The target is a DUF1311 domain-containing protein from Francisellaceae. Its binding site is formed almost entirely by helices, and the binder is a 66-residue minibinder.

Target sequence: MKKHIVMTLAILPTLVLADKVCDGNTYQINACLKSQMQIYDTKLNDVQNHDIKNFKKYRDNLCYDISSTYKGGTYQAIKYGNCVISLDKWYLQQLKP

Starting binder sequence: DDDLTDEEIMLILLSALLILIEYQGLYEPDGPPPSKAQVREAKRQMRKAAKKSPFAARFAKRALSQ

Predicted starting complex, target first:
């Protein structure tokens, strides 16, 4: 891979909704996702290591890049939130023995 | 390939990780599940990223062991 290659078509992720905790119209889903992201961010901040800061930085950058393919549409915030929550849930699961 | 920053390496790794998360069925995907070929490519990209970043290596080790 050469410089500035962030994503390839072969590994583009498919974003998913969190376990149907967020349901309803677009407004309700966006508000719910904002709340869920805050909950998981609080749980991540309880983890005592420097990797968390880097994880959150890279997570935000990736999820922003993914959501940008929906710029100008109603789905941009939803895709961003689902991406963040999915990575956060996976990361927290990996901290359990 | 030779001049990737740590940020670019981690973006590649986390993209590959999302493929594996969907394949493992940890949540309902927004579309069809990843193919076996996509999973193989995702694992290849994770191993490649792990060679270039200690942070990526820790994530790749956990993800590839599943």
């Amino acid at each position: 891979m050469k410089k500035h290659i962030v994503m390839t078509l072969a590994i583009l992720p498919t974003l998913v909704l969190a376990d149907k905790v967020c349901d309803g119209n677009t407004y309700q889903i966006n508000a719910c996702l904002k709340s869920q992201m805050q909950i998981y961010d609080t749980k991540l901040n309880d983890v005592q290591n420097h990797d968390i800061k880097n994880f959150k930085k890279y997570r935000d950058n990736l999820c922003y890049d993914i959501s940008s393919t929906y710029k100008g549409g109603t789905y941009q915030a939803i895709k961003y939130g689902n991406c963040v929550i999915s990575l956060d849930k996976w990361y927290l699961q990996q901290l359990k023995p | 390939d030779d001049d990737l920053t740590d940020e670019e390496i981690m973006l590649i790794l986390l993209s590959a990780l999302l493929i594996l998360i969907e394949y493992q069925g940890l949540y309902e995907p927004d579309g069809p599940p990843p193919s076996k070929a996509q999973v193989r490519e995702a694992k290849r990209q994770m191993r490649k990223a792990a060679k270039k970043s200690p942070f990526a290596a820790r994530f790749a080790k956990r993800a590839l062991s599943q």

The site includes the target's aromatic Tyr58, Trp90 and Tyr91, aliphatic Leu62 and Leu87, and charged Asp51, Asp65 and Lys79. All structures here are models, and the effects on binding are computed estimates that no experiment has tested. Each mutant is made from, and compared with, the best design so far, called the parent.

What happens with proline in place of Glu28, a binder loop residue that forms a salt bridge with the target's Lys20? The mutant comes out about level in the prediction, and the parent stays. Its placement on the target is uncertain, but the tie suggests that this salt bridge contributes little.

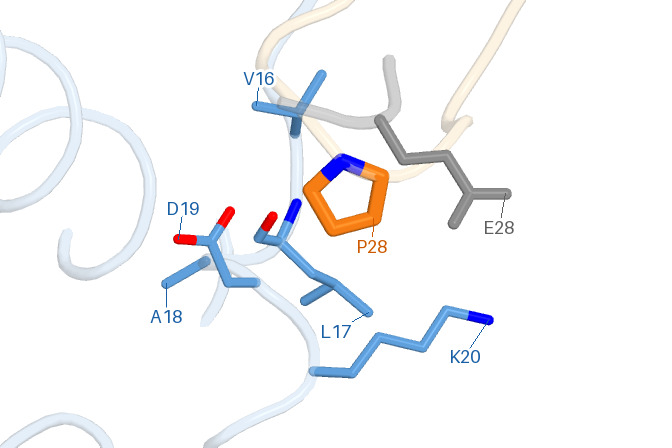
Proline (orange) in place of Glu28 (gray), overlaid on the parent's pose, with target residues Val16 to Lys20 in blue. Only one of the repeated predictions is pictured each time, with dashes for its possible hydrogen bonds; the text follows the consensus of the predictions, so the two can differ.

How does the binder fare with valine in place of Leu11, which lies in its first helix and touches the target's Val6, Asn61 and Leu62? It comes out behind in the prediction. No reliable bound structure emerges, though valine's shorter reach and lower preference for helices could both count against it.

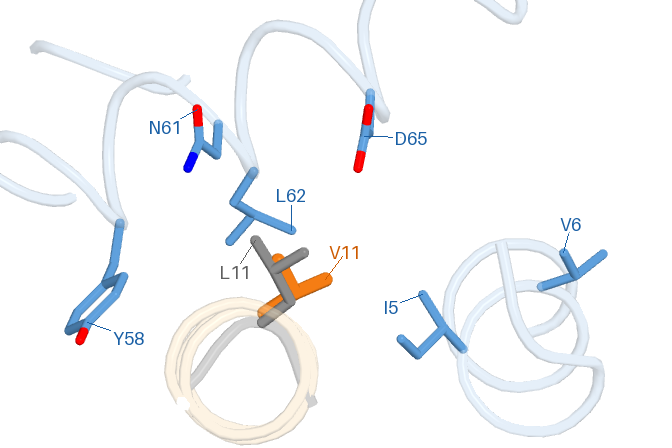
Valine in place of Leu11, near the target's Val6, Asn61, Leu62 and Asp65.

What about threonine in place of Asp1 together with tryptophan in place of Ile21? Asp1, at the binder's tip, has no lasting target contact, while Ile21 in the first helix rests against the target's Trp90. The prediction puts this pair behind the parent, without settling how it docks. Tryptophan may be too bulky here, but the two mutations cannot be judged separately.

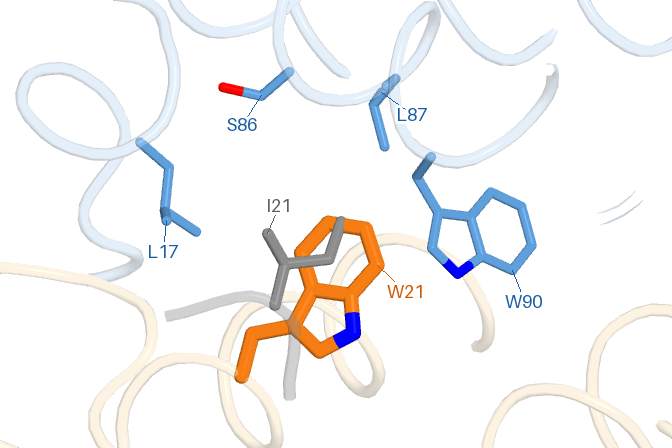
Tryptophan in place of Ile21, with the target's Ser86, Leu87 and Trp90.

Does phenylalanine in place of Glu28, the loop partner of the target's Lys20, change the picture? This mutant comes out behind in the prediction, and its contacts are unresolved. Since proline removes the same charge at no clear cost, the likelier trouble is the large hydrophobic ring.

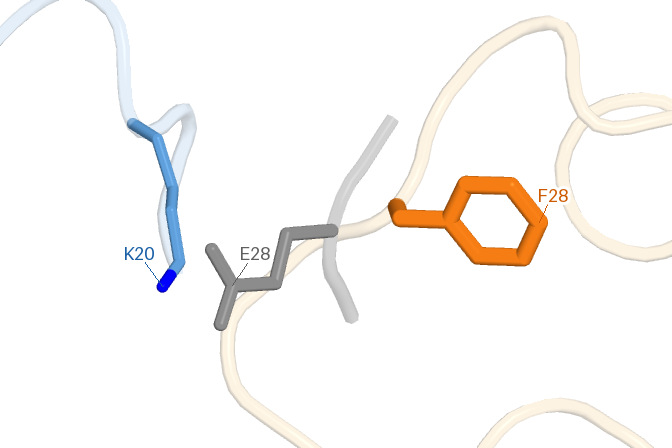
Phenylalanine in place of Glu28, beside the target's Lys20.

What follows from tryptophan in place of Leu17 and tyrosine in place of Arg58? In the binder's first helix, Leu17 meets the target's Leu87 and Trp90; in its third, Arg58 pairs with the target's Asp51. Together the mutations fall behind in the prediction, with no dependable pose. Crowding at position 17 is plausible, though this pair does not isolate it.

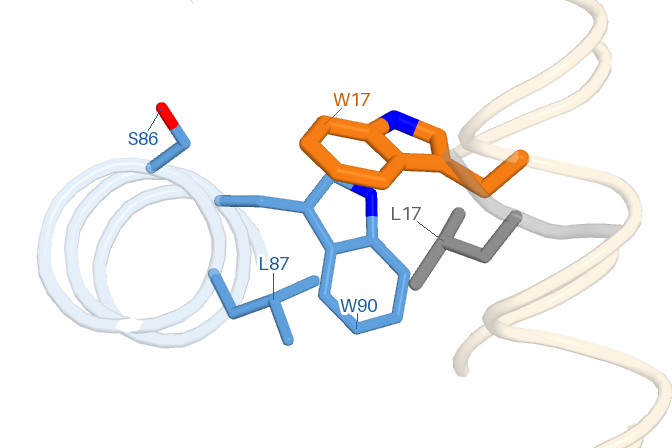
Tryptophan in place of Leu17, with the target's Ser86, Leu87 and Trp90.

Do glycine in place of Glu8 and leucine in place of Pro29 matter? Glu8, in the first helix, has no regular partner on the target, and the loop residue Pro29 only grazes the target's Leu15 and Val16. The mutant comes out behind in the prediction and cannot be placed with confidence. Both mutations could loosen the binder's own structure, since glycine makes helices less stable and proline stiffens loops.

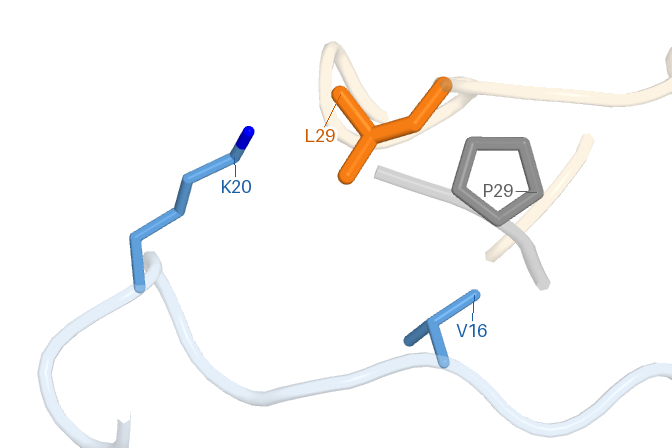
Leucine in place of Pro29, overlaid on the parent's pose near the target's Val16 and Lys20.

And what of serine in place of Asp2 with leucine in place of Asp3, both in the binder's opening loop and neither in steady contact with the target? In the prediction, the pair lands behind the parent. Its bound arrangement is unclear, and the contacts offer no explanation.

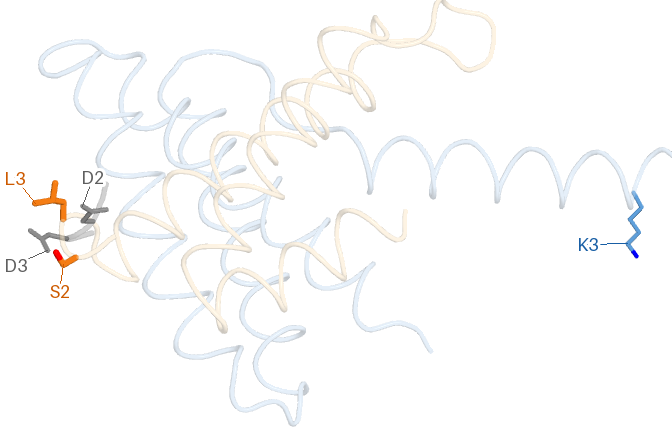
Serine in place of Asp2 and leucine in place of Asp3, with the target's Lys3.

What does lysine do in place of Leu11, the first-helix residue lying against the target's Val6, Asn61 and Leu62? It comes out far ahead in the prediction, and this mutant becomes the parent. The binder shifts on the target, and Lys11 lies along the target's Asn61 and Asp65, forming a hydrogen bond with the first and a salt bridge with the second. Lysine probably suits this polar patch because its long carbon chain can still pack while its positive tip supplies interactions that leucine cannot.

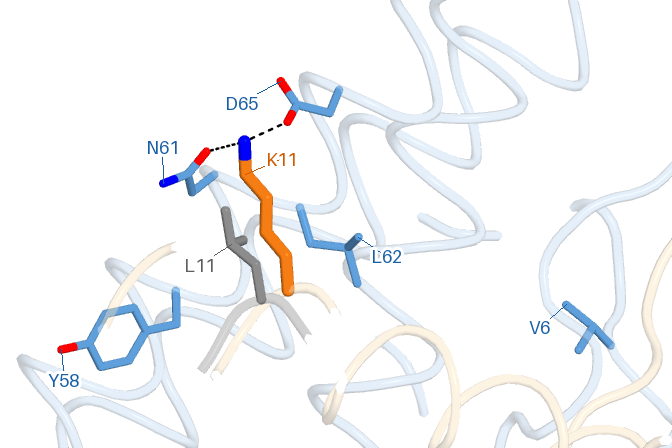
Lysine in place of Leu11, with the target's Tyr58, Asn61, Leu62 and Asp65.

How does this parent respond to valine in place of Met10 and aspartate in place of Gly25? Met10, in the first helix, leans on the target's Tyr58, while Gly25 sits in a loop with no consistent target contact. The prediction leaves the mutant far behind, with no clear docking position. Valine may fall short of the tyrosine, or the loop may need glycine's flexibility.

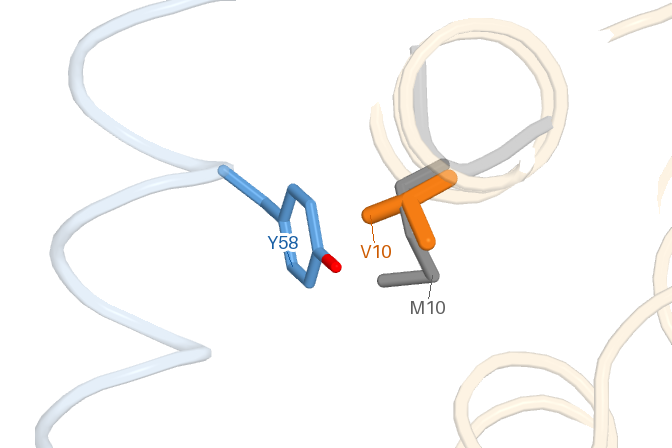
Valine in place of Met10, overlaid on the parent's pose beside the target's Tyr58.

What is the effect of threonine in place of Lys11, the binder's link to the target's Asn61 and Asp65? The mutant comes out behind in the prediction. The pose moves, Thr11 touches the target's Val6 instead, and the binder's Asp30 loses its salt bridge to the target's Lys79. Polarity alone seems insufficient at position 11, where length and positive charge probably both count.

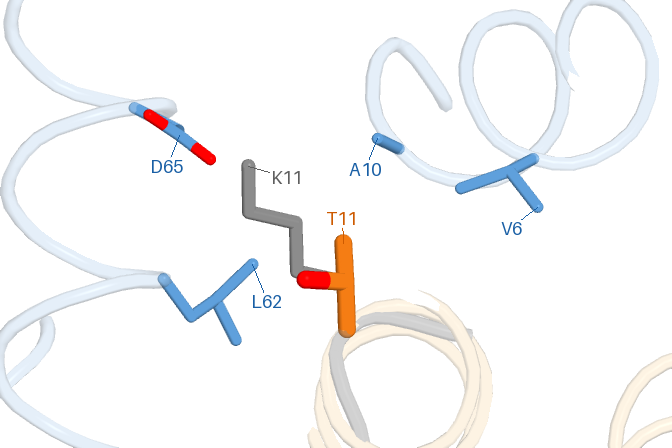
Threonine in place of Lys11, with the parent overlaid on the mutant's pose near the target's Val6, Ala10, Leu62 and Asp65.

Where does a mutant stand with isoleucine in place of Lys11 and tyrosine in place of Leu17? Along the first helix, Lys11 bonds with the target's Asn61 and Asp65, and Leu17 contacts its Leu87 and Trp90. This one comes out far behind in the prediction and lacks a trustworthy pose. Isoleucine cannot form the salt bridge, and tyrosine may crowd its neighbors, but their shares of the loss are unknown.

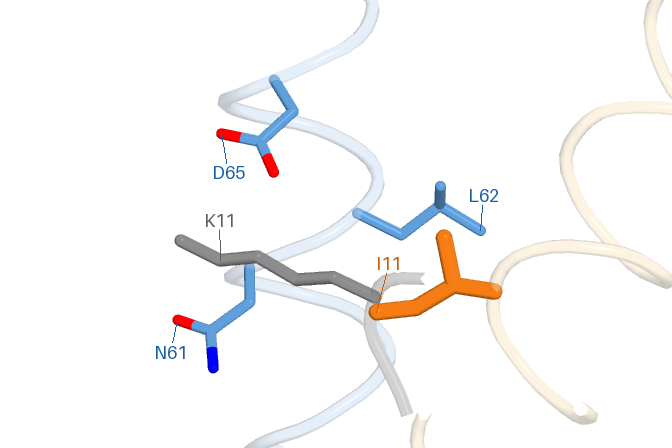
Isoleucine in place of Lys11, with the target's Asn61, Leu62 and Asp65.

How about leucine in place of Arg62, a third-helix residue that in this parent lies against the target's Trp90 and Gln94? The prediction puts it ahead, and the mutation is carried forward. The pose shifts, yet the binder's new Leu62 touches the same target residues. Arginine has no salt bridge to the target here, so a compact hydrophobic side chain may cover the tryptophan without the cost of partly burying a charge.

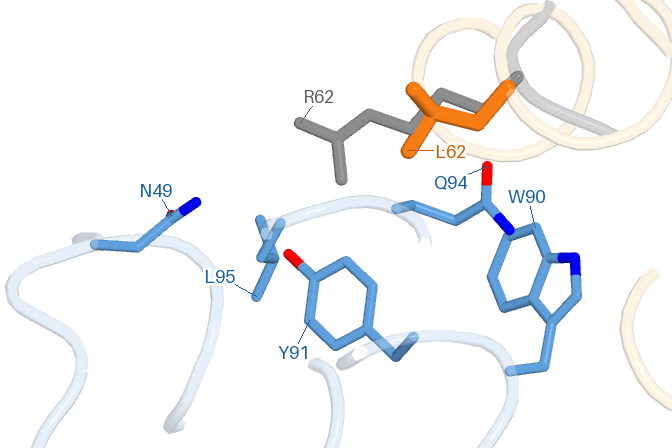
Leucine in place of Arg62, with the target's Trp90, Tyr91 and Gln94.

What comes of glycine in place of Leu18, which reaches from the first helix to the target's Leu87? The mutant drops far behind in the prediction, and no convincing complex is modeled. Removing the side chain probably leaves a gap in the hydrophobic interface, and glycine may weaken the helix as well.

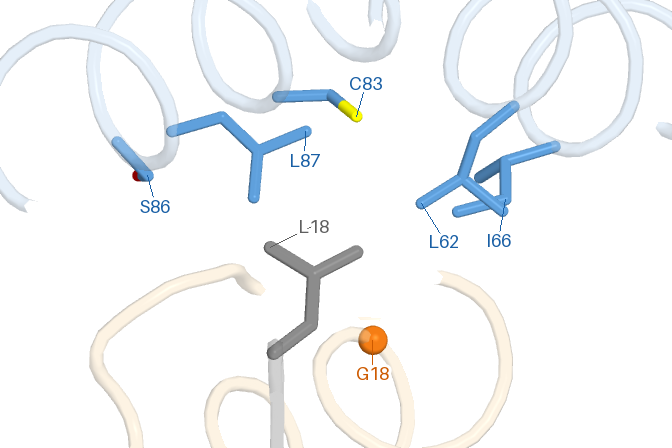
Glycine in place of Leu18, with the target's Leu62, Ile66, Cys83 and Leu87.

What if leucine stands in place of both Ile21 and Phe59? Ile21, in the first helix, touches the target's Ser86, Leu87 and Trp90, while Phe59, in the third, touches its Phe55, Trp90 and Tyr91. The pair comes out ahead in the prediction and becomes the parent. Leu21 keeps the contact with Trp90, and Leu59 keeps those with Trp90 and Tyr91. Nearby, the binder's Phe55 now meets the target's Phe55, and the binder's Leu62 reaches the target's Tyr91. The leucines may let their neighbors settle closer, though neither can be credited alone.

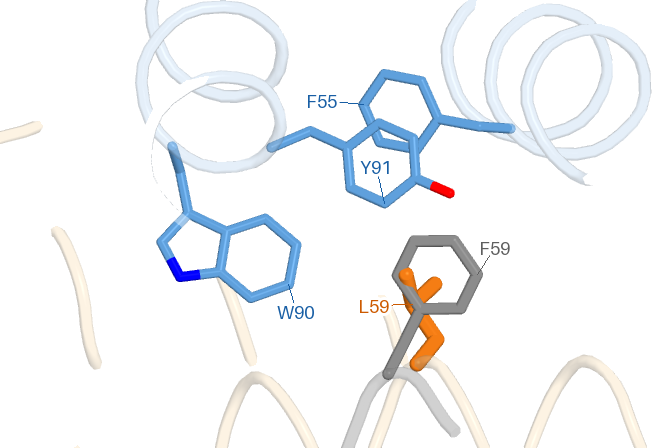
Leucine in place of Phe59, with the target's Phe55, Trp90 and Tyr91.

Does anything change with glutamine in place of Leu26, a binder loop residue whose backbone forms a hydrogen bond with the target's Ser86? Mutant and parent come out roughly even in the prediction, so leucine stays. The hydrogen bond persists, presumably because it does not depend on the side chain.

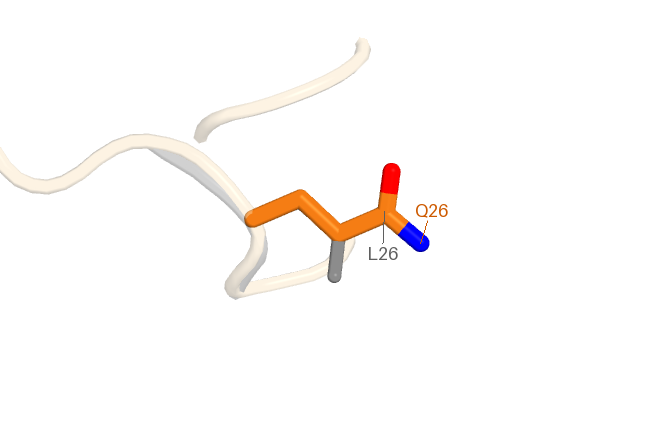
Glutamine in place of Leu26, with no target residue close enough to be drawn.

How does tyrosine in place of Arg58 fare on its own, given that this third-helix arginine forms a salt bridge with the target's Asp51? It comes out about level in the prediction and is not kept. The new tyrosine rests against the target's Asp51 and Tyr91 and forms a hydrogen bond with the latter. Meanwhile, the binder's Leu62 and Ala63 lose touch with the target's Tyr91 and Trp90, respectively, so gains and losses may cancel. The tie also hints that Trp17 is the burden in the earlier pair, although that mutant has a different parent.

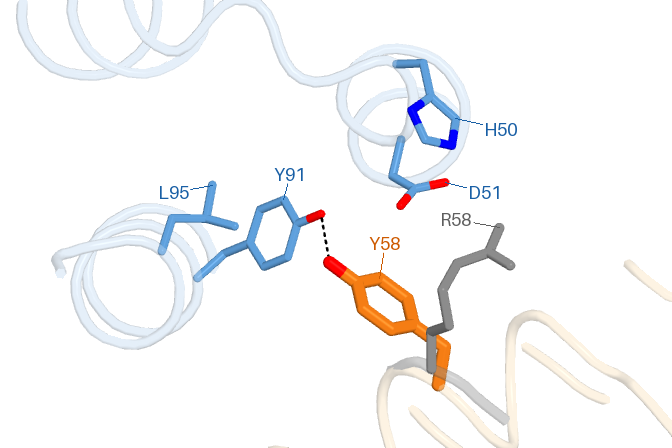
Tyrosine in place of Arg58, with the target's His50, Asp51 and Tyr91.

What results from aspartate in place of Leu14, a first-helix residue set against the target's Tyr58? In the prediction this mutant comes out far behind, with its position on the target unresolved. A short, charged side chain is probably costly to bury where leucine covers an aromatic ring.

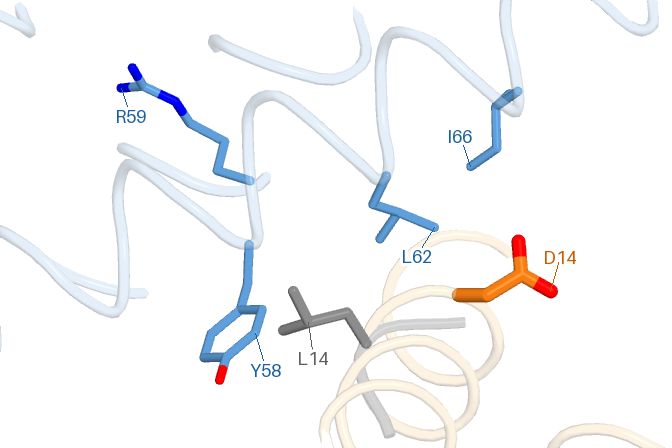
Aspartate in place of Leu14, with the target's Tyr58, Arg59, Leu62 and Ile66.

What do isoleucine in place of Met10 and threonine in place of Leu21 do together? The old residues, both in the first helix, contact the target's Tyr58 and Trp90, respectively. The mutant ends up far behind in the prediction. Both contacts survive, and the binder's loop adds others, from Leu26 to the target's Trp90 and Gln93 and from Tyr27 to its Asn82, but Lys11 no longer packs against the target's Asp65. These changes do not readily explain so large a drop. Both new side chains branch close to the backbone, which may alter how the helix fits.

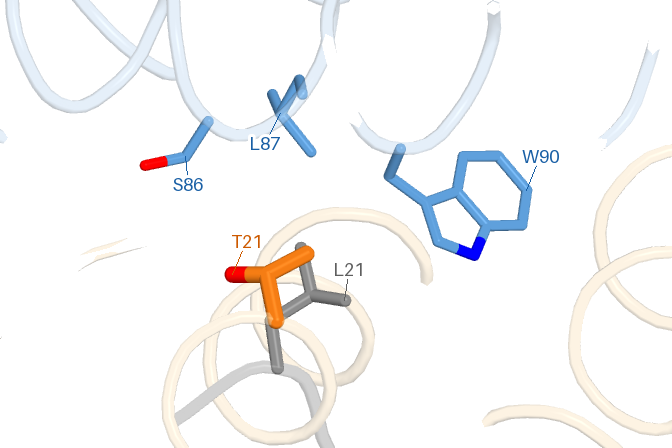
Threonine in place of Leu21, with the target's Ser86, Leu87 and Trp90.

How does the binder do with isoleucine in place of Ser15 and tryptophan in place of Phe55? Ser15, in the first helix, just brushes the target's Leu62, while Phe55, in the third, sits among the target's Asp51, Asn54, Phe55 and Tyr58. The prediction places the pair far behind. Ile15 now packs against the target's Leu62, and Trp55 keeps the old ring's neighbors while adding a hydrogen bond to Asp51. However, the binder's Lys11 loses its packing with the target's Asn61 and Asp65, and the binder's Leu62 parts from the target's Tyr91. Extra bulk at either position may gain local contacts at the expense of the wider fit.

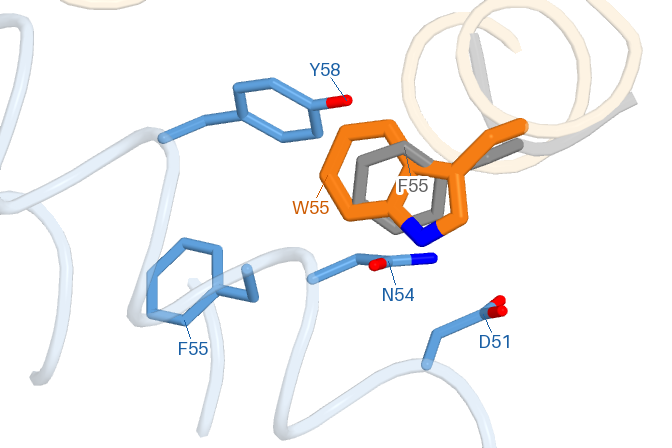
Tryptophan in place of the binder's Phe55, with the target's Asp51, Asn54, Phe55 and Tyr58.

The best design in the series carries lysine in place of Leu11 and leucine in place of each of Ile21, Phe59 and Arg62. It comes out far ahead of the starting binder in the prediction, and its interface is modeled with confidence.

Its sequence is: DDDLTDEEIMKILLSALLILLEYQGLYEPDGPPPSKAQVREAKRQMRKAAKKSPFAARLAKLALSQ

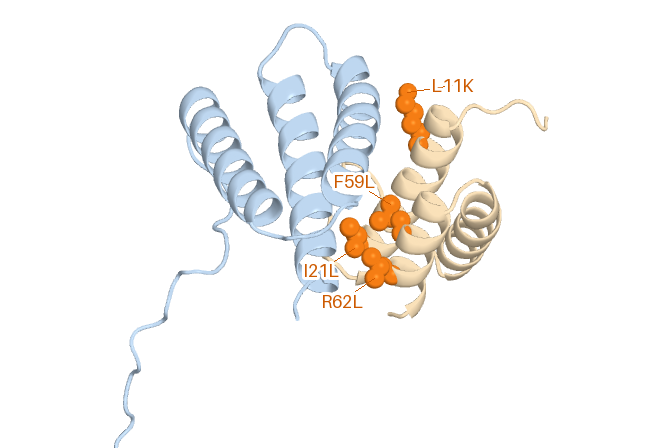
The whole final complex, with the target in pale blue, the binder in pale orange and the side chains that differ from the start as orange spheres.

Against this target, the predictions favor a hydrophobic face of medium-sized side chains, supported by matched charges. In the binder's first helix, Met10 and Leu14 cover the target's Tyr58, while Leu17, Leu18 and Leu21 together cover its Leu62, Leu87 and Trp90. In the third helix, Phe55 meets the target's Phe55 and Tyr58, and leucines at 59 and 62 lie against its Trp90 and Tyr91. The clearest polar preference is for a long, positive side chain at position 11, where lysine reaches the target's Asn61 and Asp65. The binder's Asp30 and Arg58 add salt bridges to the target's Lys79 and Asp51, although tyrosine serves about as well at 58, and position 26, which bonds through its backbone, accepts glutamine.

The predictions disfavor short, uncharged residues at binder position 11, a negative charge at 14, glycine at 18 and phenylalanine at 28. Larger aromatic rings at 17, 21 and 55, and branching near the backbone at 10, also look unfavorable, though that evidence comes only from paired mutations.